# Substitutions in a nanobody designed against YesS

The target is the HTH-type transcriptional regulator YesS from Filibacter tadaridae, possibly a single domain of it.

Target sequence: MVRVRLTSILAQIRRYMTAKSLKMDALEQSYHALFEDTIREPVMYQILQGFISFSAQLLSTSKELSPIGRTLEEKARELIESNYWDPTWNLTACADQLKVHKSTLSRKFSKESAVSFRDALLNVRIREAKRLLSETDIPLTEVSRLTGFTYPTYFSAKFKKSTGFTPFEYRQS

Starting nanobody: DVQLVESGGGLVQPGGSLRLSCAASESIARIYIMAWYRQGPGEQRELVAVILIGDITYYADSVKGRFTISRDNAKNMVYLLMSNLRPEDTAVYYCNRGKRGPWGQGTQVTVSS

The site combines helices and loops. Target Trp85, Leu132, Ile138, Pro139 and Leu146 offer hydrophobic surface, while Glu128, Glu135, Asp137 and Glu142 are acidic and Arg131 and Arg145 are basic. The nanobody meets it mainly through its three binding loops, CDR1, CDR2 and CDR3. Numbering is sequential along each chain, without an antibody scheme.

All structures and outcomes here are computed, with nothing measured in the lab. Each mutant is built from and compared with the current lead, initially the starting nanobody.

## Val50Tyr/Leu52Ile

In CDR2, Val50 rests against target Ile138, and Leu52 against target Leu132. The mutant ranks far lower, with no reliable placement on the target. Tyrosine may be too bulky, or isoleucine's branching may fit badly.

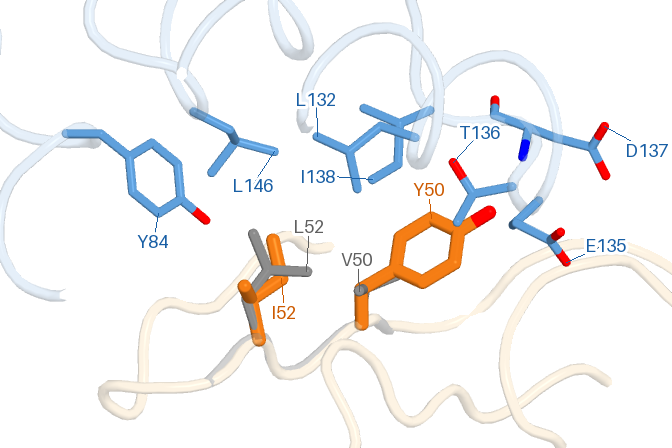
Val50Tyr/Leu52Ile overlaid near target Leu132 and Ile138, with old side chains gray, new ones orange and target residues blue. In every panel, a dashed line is a polar contact in that particular model; the description keeps to bonds found in a majority of the models.

## Tyr32Asn/Met34Leu

In CDR1, Tyr32 lies against target Glu128 and Arg131, while Met34 makes no lasting target contact. This mutant is a better predicted binder and becomes the current lead.

Asn32 hydrogen-bonds to target Glu128, and Leu34 stays uninvolved. Elsewhere, binder Tyr37 hydrogen-bonds to the target's Glu135 backbone, binder Ile56 reaches target Leu146, and the binder's Thr57 backbone bonds to target Arg145. A small amide plausibly suits the acidic neighbor, though neither substitution is tested alone.

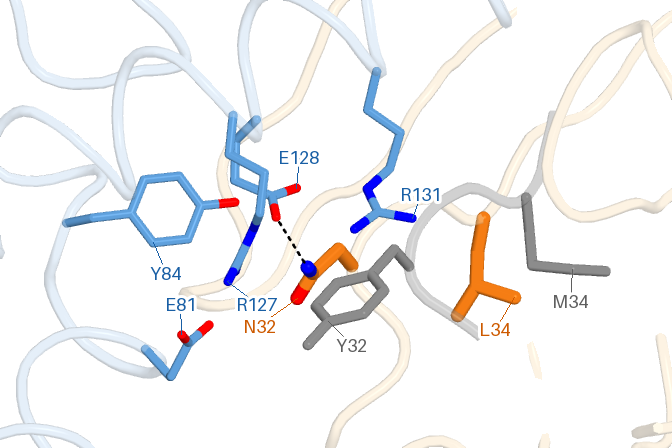
Tyr32Asn/Met34Leu with target Glu128 and Arg131.

## Asn32Phe/Lys99Ser

Binder Asn32 bonds to target Glu128. In CDR3, Lys99 shares a backbone hydrogen bond with target Glu135 and a salt bridge with target Asp137. The calculation strongly disfavors the pair and yields no trustworthy pose. Removing two polar side-chain interactions at once is a likely cause.

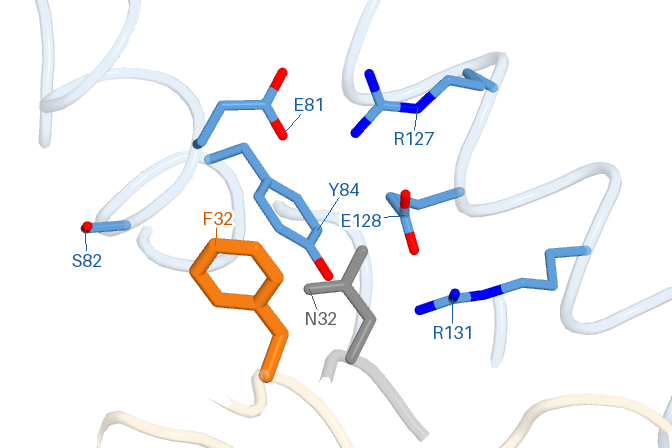
Asn32Phe with target Glu128 and Arg131.

## Ile56Tyr/Gly98Lys

Ile56 in CDR2 touches target Trp85 and Leu146, and Gly98 in CDR3 grazes target Glu135. Predicted affinity is much lower, and the docking is uncertain. Either larger side chain could crowd the interface, and replacing glycine may strain its loop.

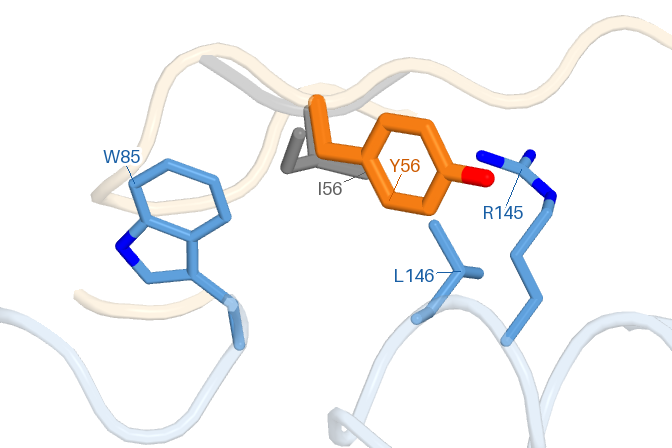
Ile56Tyr overlaid near target Trp85 and Leu146.

## Tyr58Trp

Tyr58 in CDR2 covers target Ile138, Pro139 and Glu142. The mutant ranks about level, so tyrosine stays. Tryptophan keeps these contacts and adds target Leu146, suggesting room for a larger ring but little reward for it.

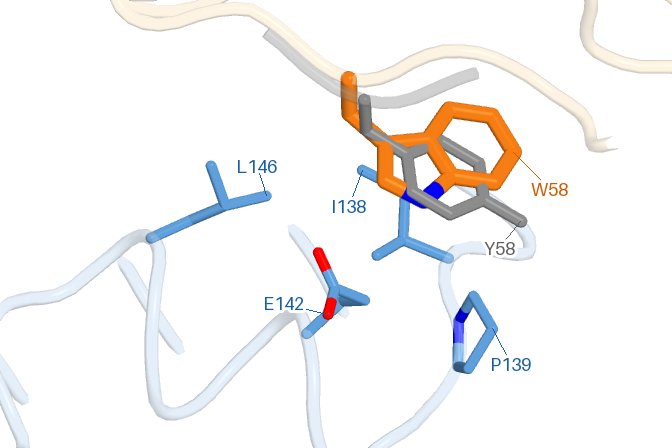
Tyr58Trp with target Ile138, Pro139, Glu142 and Leu146.

## Thr57Leu/Tyr58Arg

In CDR2, Thr57 bonds through its backbone to target Arg145, while Tyr58 covers the patch around target Pro139. The result is a far poorer predicted binder with no dependable pose. Arginine could in principle pair with target Glu142, but probably replaces the ring's packing badly; leucine may also contribute.

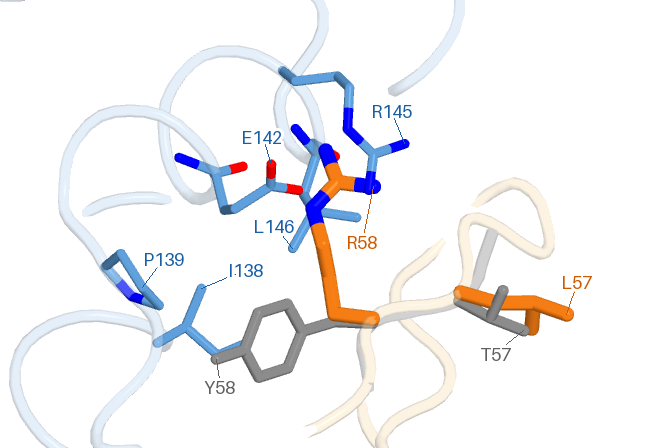
Thr57Leu/Tyr58Arg overlaid near target Pro139, Glu142 and Arg145.

## Ile56Phe/Lys99Asn

Binder Ile56 sits against target Trp85 and Leu146, and binder Lys99 engages target Glu135 and Asp137. Together the substitutions are expected to hurt badly, leaving the complex unresolved. Lost charge pairing, crowding by phenylalanine, or both could explain it.

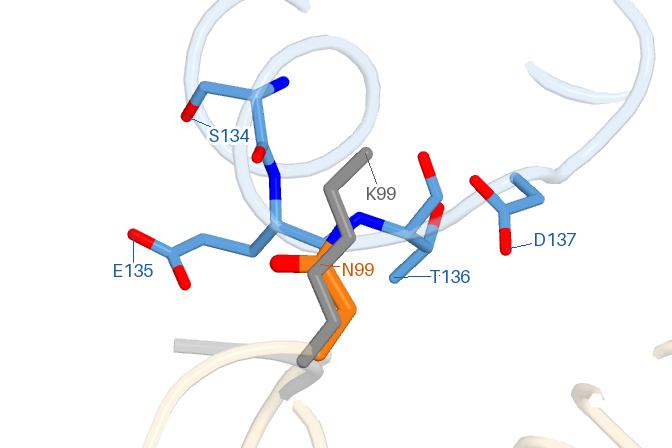
Lys99Asn overlaid near target Glu135 and Asp137.

## Ile33Ala

Ile33 in CDR1 nestles against target Arg131 and Leu132. With alanine, predicted affinity is lower. The methyl group only brushes target Thr136, the nanobody shifts, and binder Tyr37 loses its hydrogen bond. Isoleucine's bulk seems to help seat the loop.

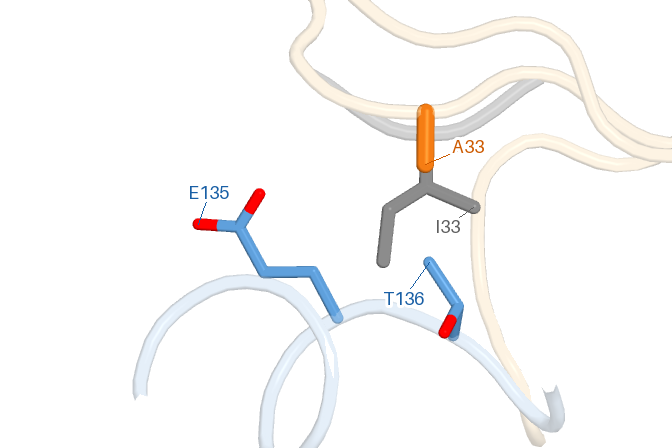
Ile33Ala with target Glu135 and Thr136, the old binder overlaid on the new pose.

## Ile56Leu/Tyr58Phe

Binder Ile56 contacts target Trp85 and Leu146, and binder Tyr58 contacts target Ile138, Pro139 and Glu142. Predicted affinity is essentially unchanged, and the current lead stays. Both new residues keep the same partners, consistent with their similar size and chemistry.

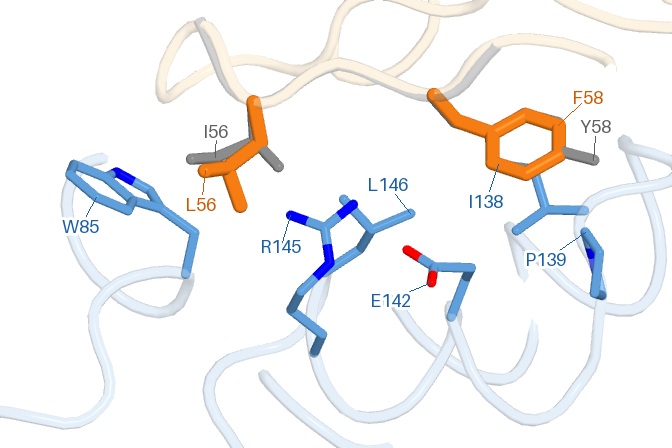
Ile56Leu/Tyr58Phe with target Trp85, Ile138 and Leu146, the old binder overlaid.

## Arg100Gly

Arg100 in CDR3 leans on target Glu135. Glycine is disfavored by the calculation and makes no persistent target contact. The cost may come from removing positive charge beside an acidic residue, or from loosening the loop.

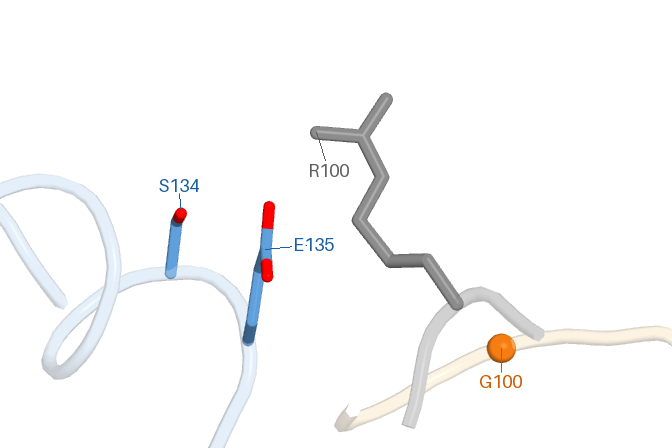
Arg100Gly with target Ser134 and Glu135.

## Tyr58Ile

The ring of binder Tyr58 spans target Ile138, Pro139 and Glu142. Isoleucine ranks far lower and gives no convincing bound arrangement. Since tryptophan and phenylalanine are tolerated, this patch appears to need a flat aromatic face beyond mere hydrophobicity.

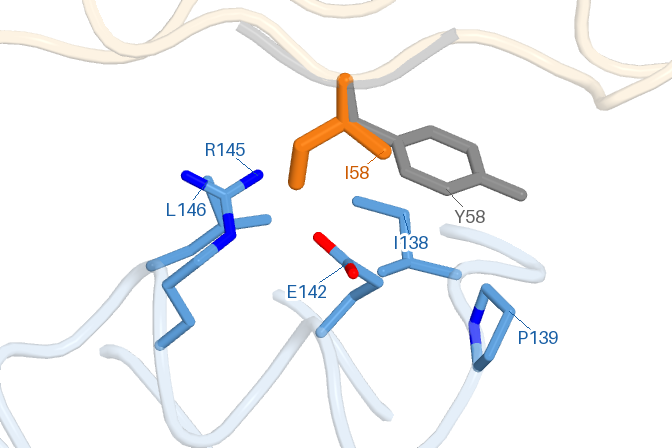
Tyr58Ile overlaid near target Ile138, Pro139 and Glu142.

## Ile56Pro

Binder Ile56 meets target Trp85 and Leu146. Proline is favored by the calculation, and this mutant becomes the current lead.

Pro56 keeps only the Trp85 contact. Binder Asn32 moves its packing from target Glu128 to Arg131, binder Ile33 gains target Thr136, and binder Tyr37 loses its hydrogen bond. These contacts do not clearly explain the gain; proline's restricted backbone may hold CDR2 in a suitable shape.

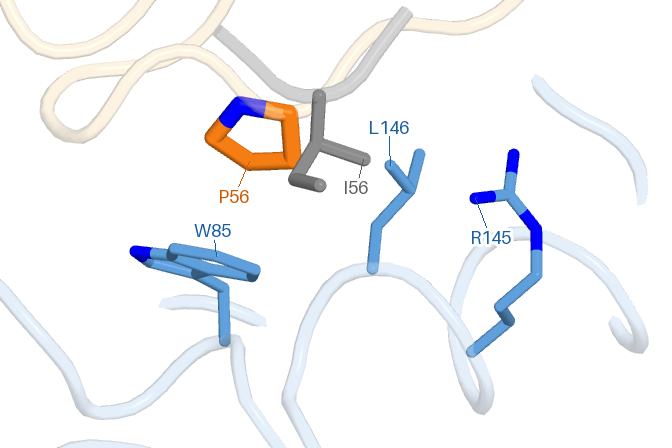
Ile56Pro with target Trp85, Arg145 and Leu146.

## Pro56Leu

Binder Pro56 rests on target Trp85. The leucine mutant is a poorer predicted binder, although it touches both Trp85 and target Leu146. Binder Asn32 also loses target Arg131. Loop shape may matter more here than added hydrophobic contact.

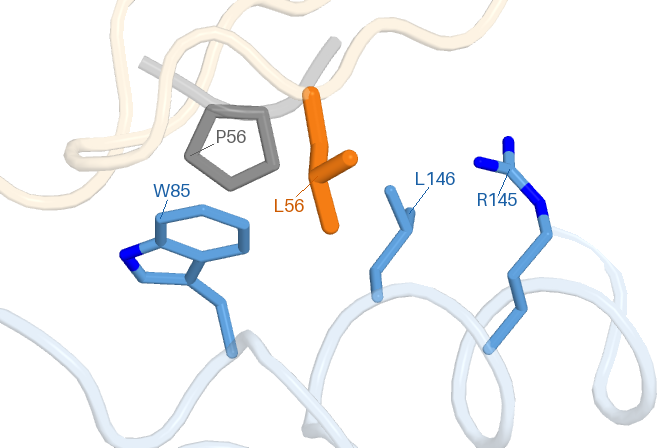
Pro56Leu with target Trp85 and Leu146.

## Tyr58Phe

Binder Tyr58 still lies over target Ile138, Pro139 and Glu142. Removing its hydroxyl leaves the ranking about the same, and tyrosine is retained. Phenylalanine preserves those contacts, implying that the ring does the work.

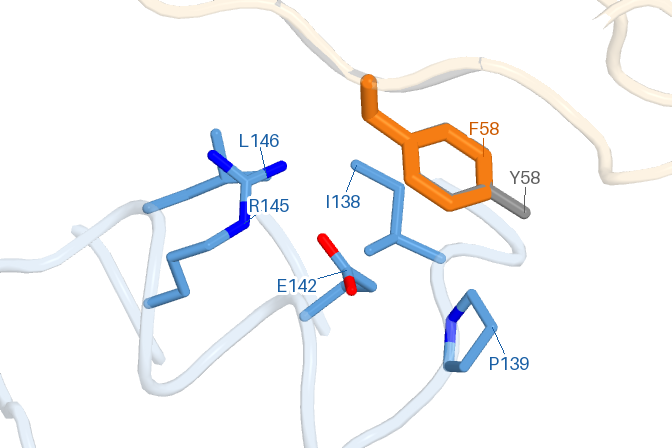
Tyr58Phe with target Ile138, Pro139 and Glu142, the old binder overlaid.

## Leu52Phe/Tyr58Ile

Binder Leu52 now touches target Leu132 and Leu146, while binder Tyr58 covers the patch around target Pro139. Predicted affinity is far lower, with no credible pose. Tyr58Ile alone was similarly damaging in an earlier lead, so phenylalanine's effect cannot be judged.

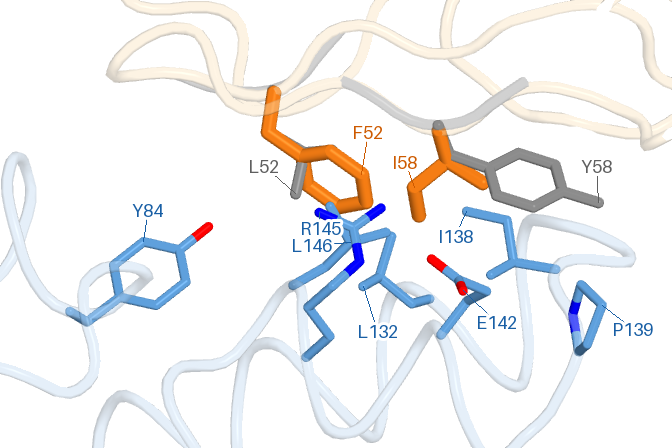
Leu52Phe/Tyr58Ile overlaid near target Leu132, Ile138 and Leu146.

## Ile53Pro/Lys99Ile

Ile53 in CDR2 skims target Glu81, Tyr84 and Trp85, and binder Lys99 engages target Glu135, Thr136 and Asp137. The mutant ranks much lower. Pro53 remains peripheral, while Ile99 keeps the backbone bond and packing with Glu135 but loses Thr136 and the salt bridge. The missing charge is a plausible cause, though proline could also distort CDR2.

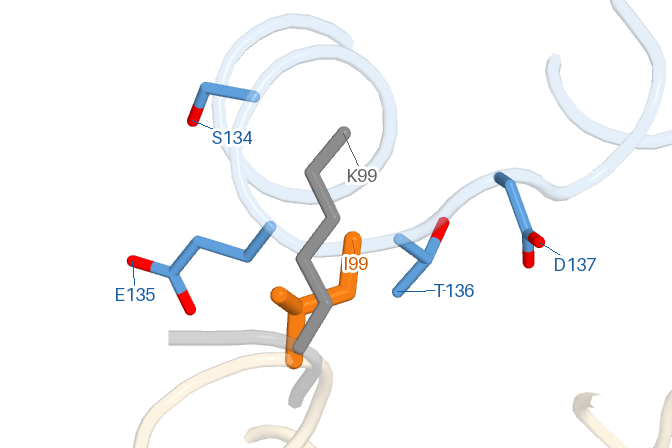
Lys99Ile with target Glu135, Thr136 and Asp137.

## Lys99Tyr

Binder Lys99 lies along target Glu135 and Thr136 and pairs with Asp137. Tyrosine is expected to hurt. It still touches Glu135, but the backbone bond, Thr136 contact and salt bridge disappear. This suggests the acidic stretch prefers a flexible, positive side chain.

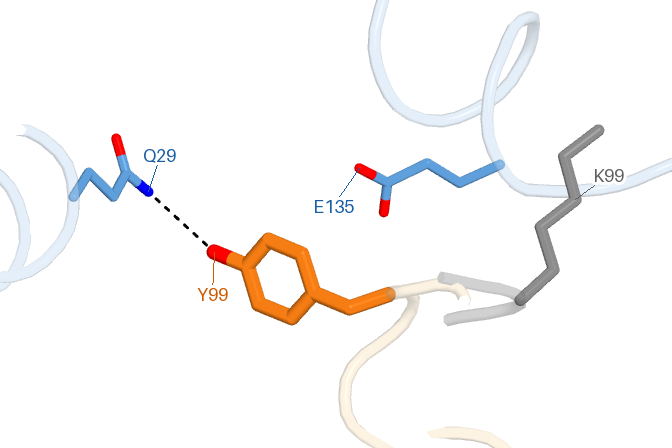
Lys99Tyr with target Gln29 and Glu135, the old binder overlaid.

## Ile33Lys/Arg100Lys

Binder Ile33 contacts target Arg131, Leu132, Glu135 and Thr136, and binder Arg100 now forms a salt bridge with Glu135. The pair is heavily disfavored by the calculation.

Lys33 makes its own bridge to Glu135, but Lys100 disengages, and binder Val50 and Leu52 lose target Ile138 and Leu132, respectively. New charge pairing apparently cannot repay the lost contacts, though the blame cannot be divided between the substitutions.

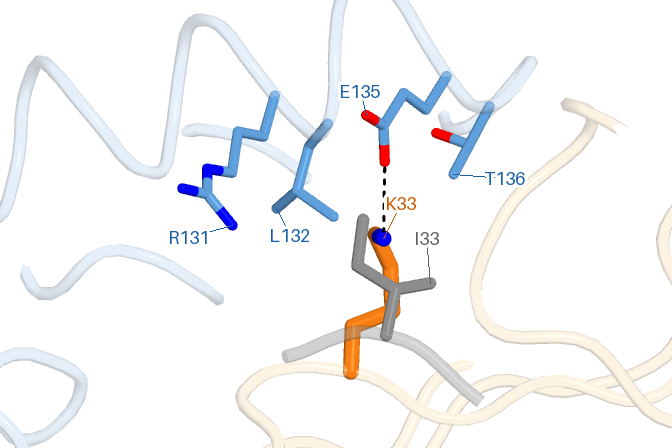
Ile33Lys with target Arg131, Leu132, Glu135 and Thr136.

## The resulting design

The best design carries Tyr32Asn/Met34Leu/Ile56Pro. It is a far better predicted binder than the starting nanobody, with moderate confidence in its modelled interface.

Final sequence: DVQLVESGGGLVQPGGSLRLSCAASESIARINILAWYRQGPGEQRELVAVILIGDPTYYADSVKGRFTISRDNAKNMVYLLMSNLRPEDTAVYYCNRGKRGPWGQGTQVTVSS

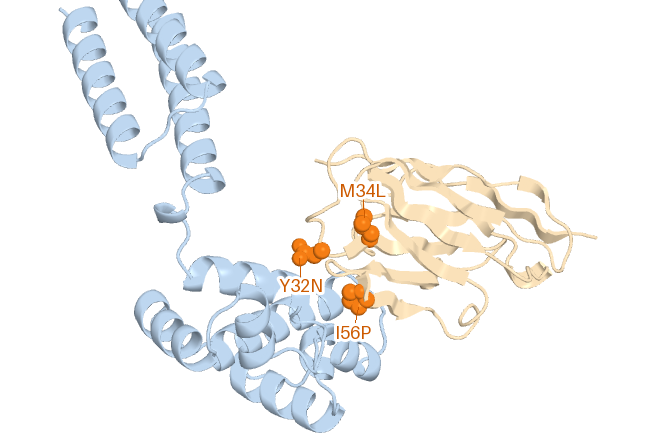
The whole complex, with the target pale blue, the binder pale orange and the Tyr32Asn/Met34Leu/Ile56Pro side chains as orange spheres.

## What this target wants from a binder

The predictions favor closely fitted hydrophobic packing around target Leu132 and Ile138. Binder Ile33, Leu47, Val50 and Leu52 supply it, although only Ile33 is tested alone. Binder position 58 needs an aromatic ring over target Ile138, Pro139 and Glu142, with tyrosine, phenylalanine and tryptophan about equal.

Beside this patch, the calculation prefers positive Lys99 and Arg100 on the binder, facing target Asp137 and Glu135. It also favors binder Pro56 against target Trp85, and binder Asn32 together with Leu34.

The predictions argue against shrinking binder Ile33, removing the ring at 58, or neutralizing 99 or 100. Aromatics at binder positions 50 and 56 and lysine at 33 are suspect, but appear only in double mutants. Extra contacts alone are a poor guide to higher predicted affinity.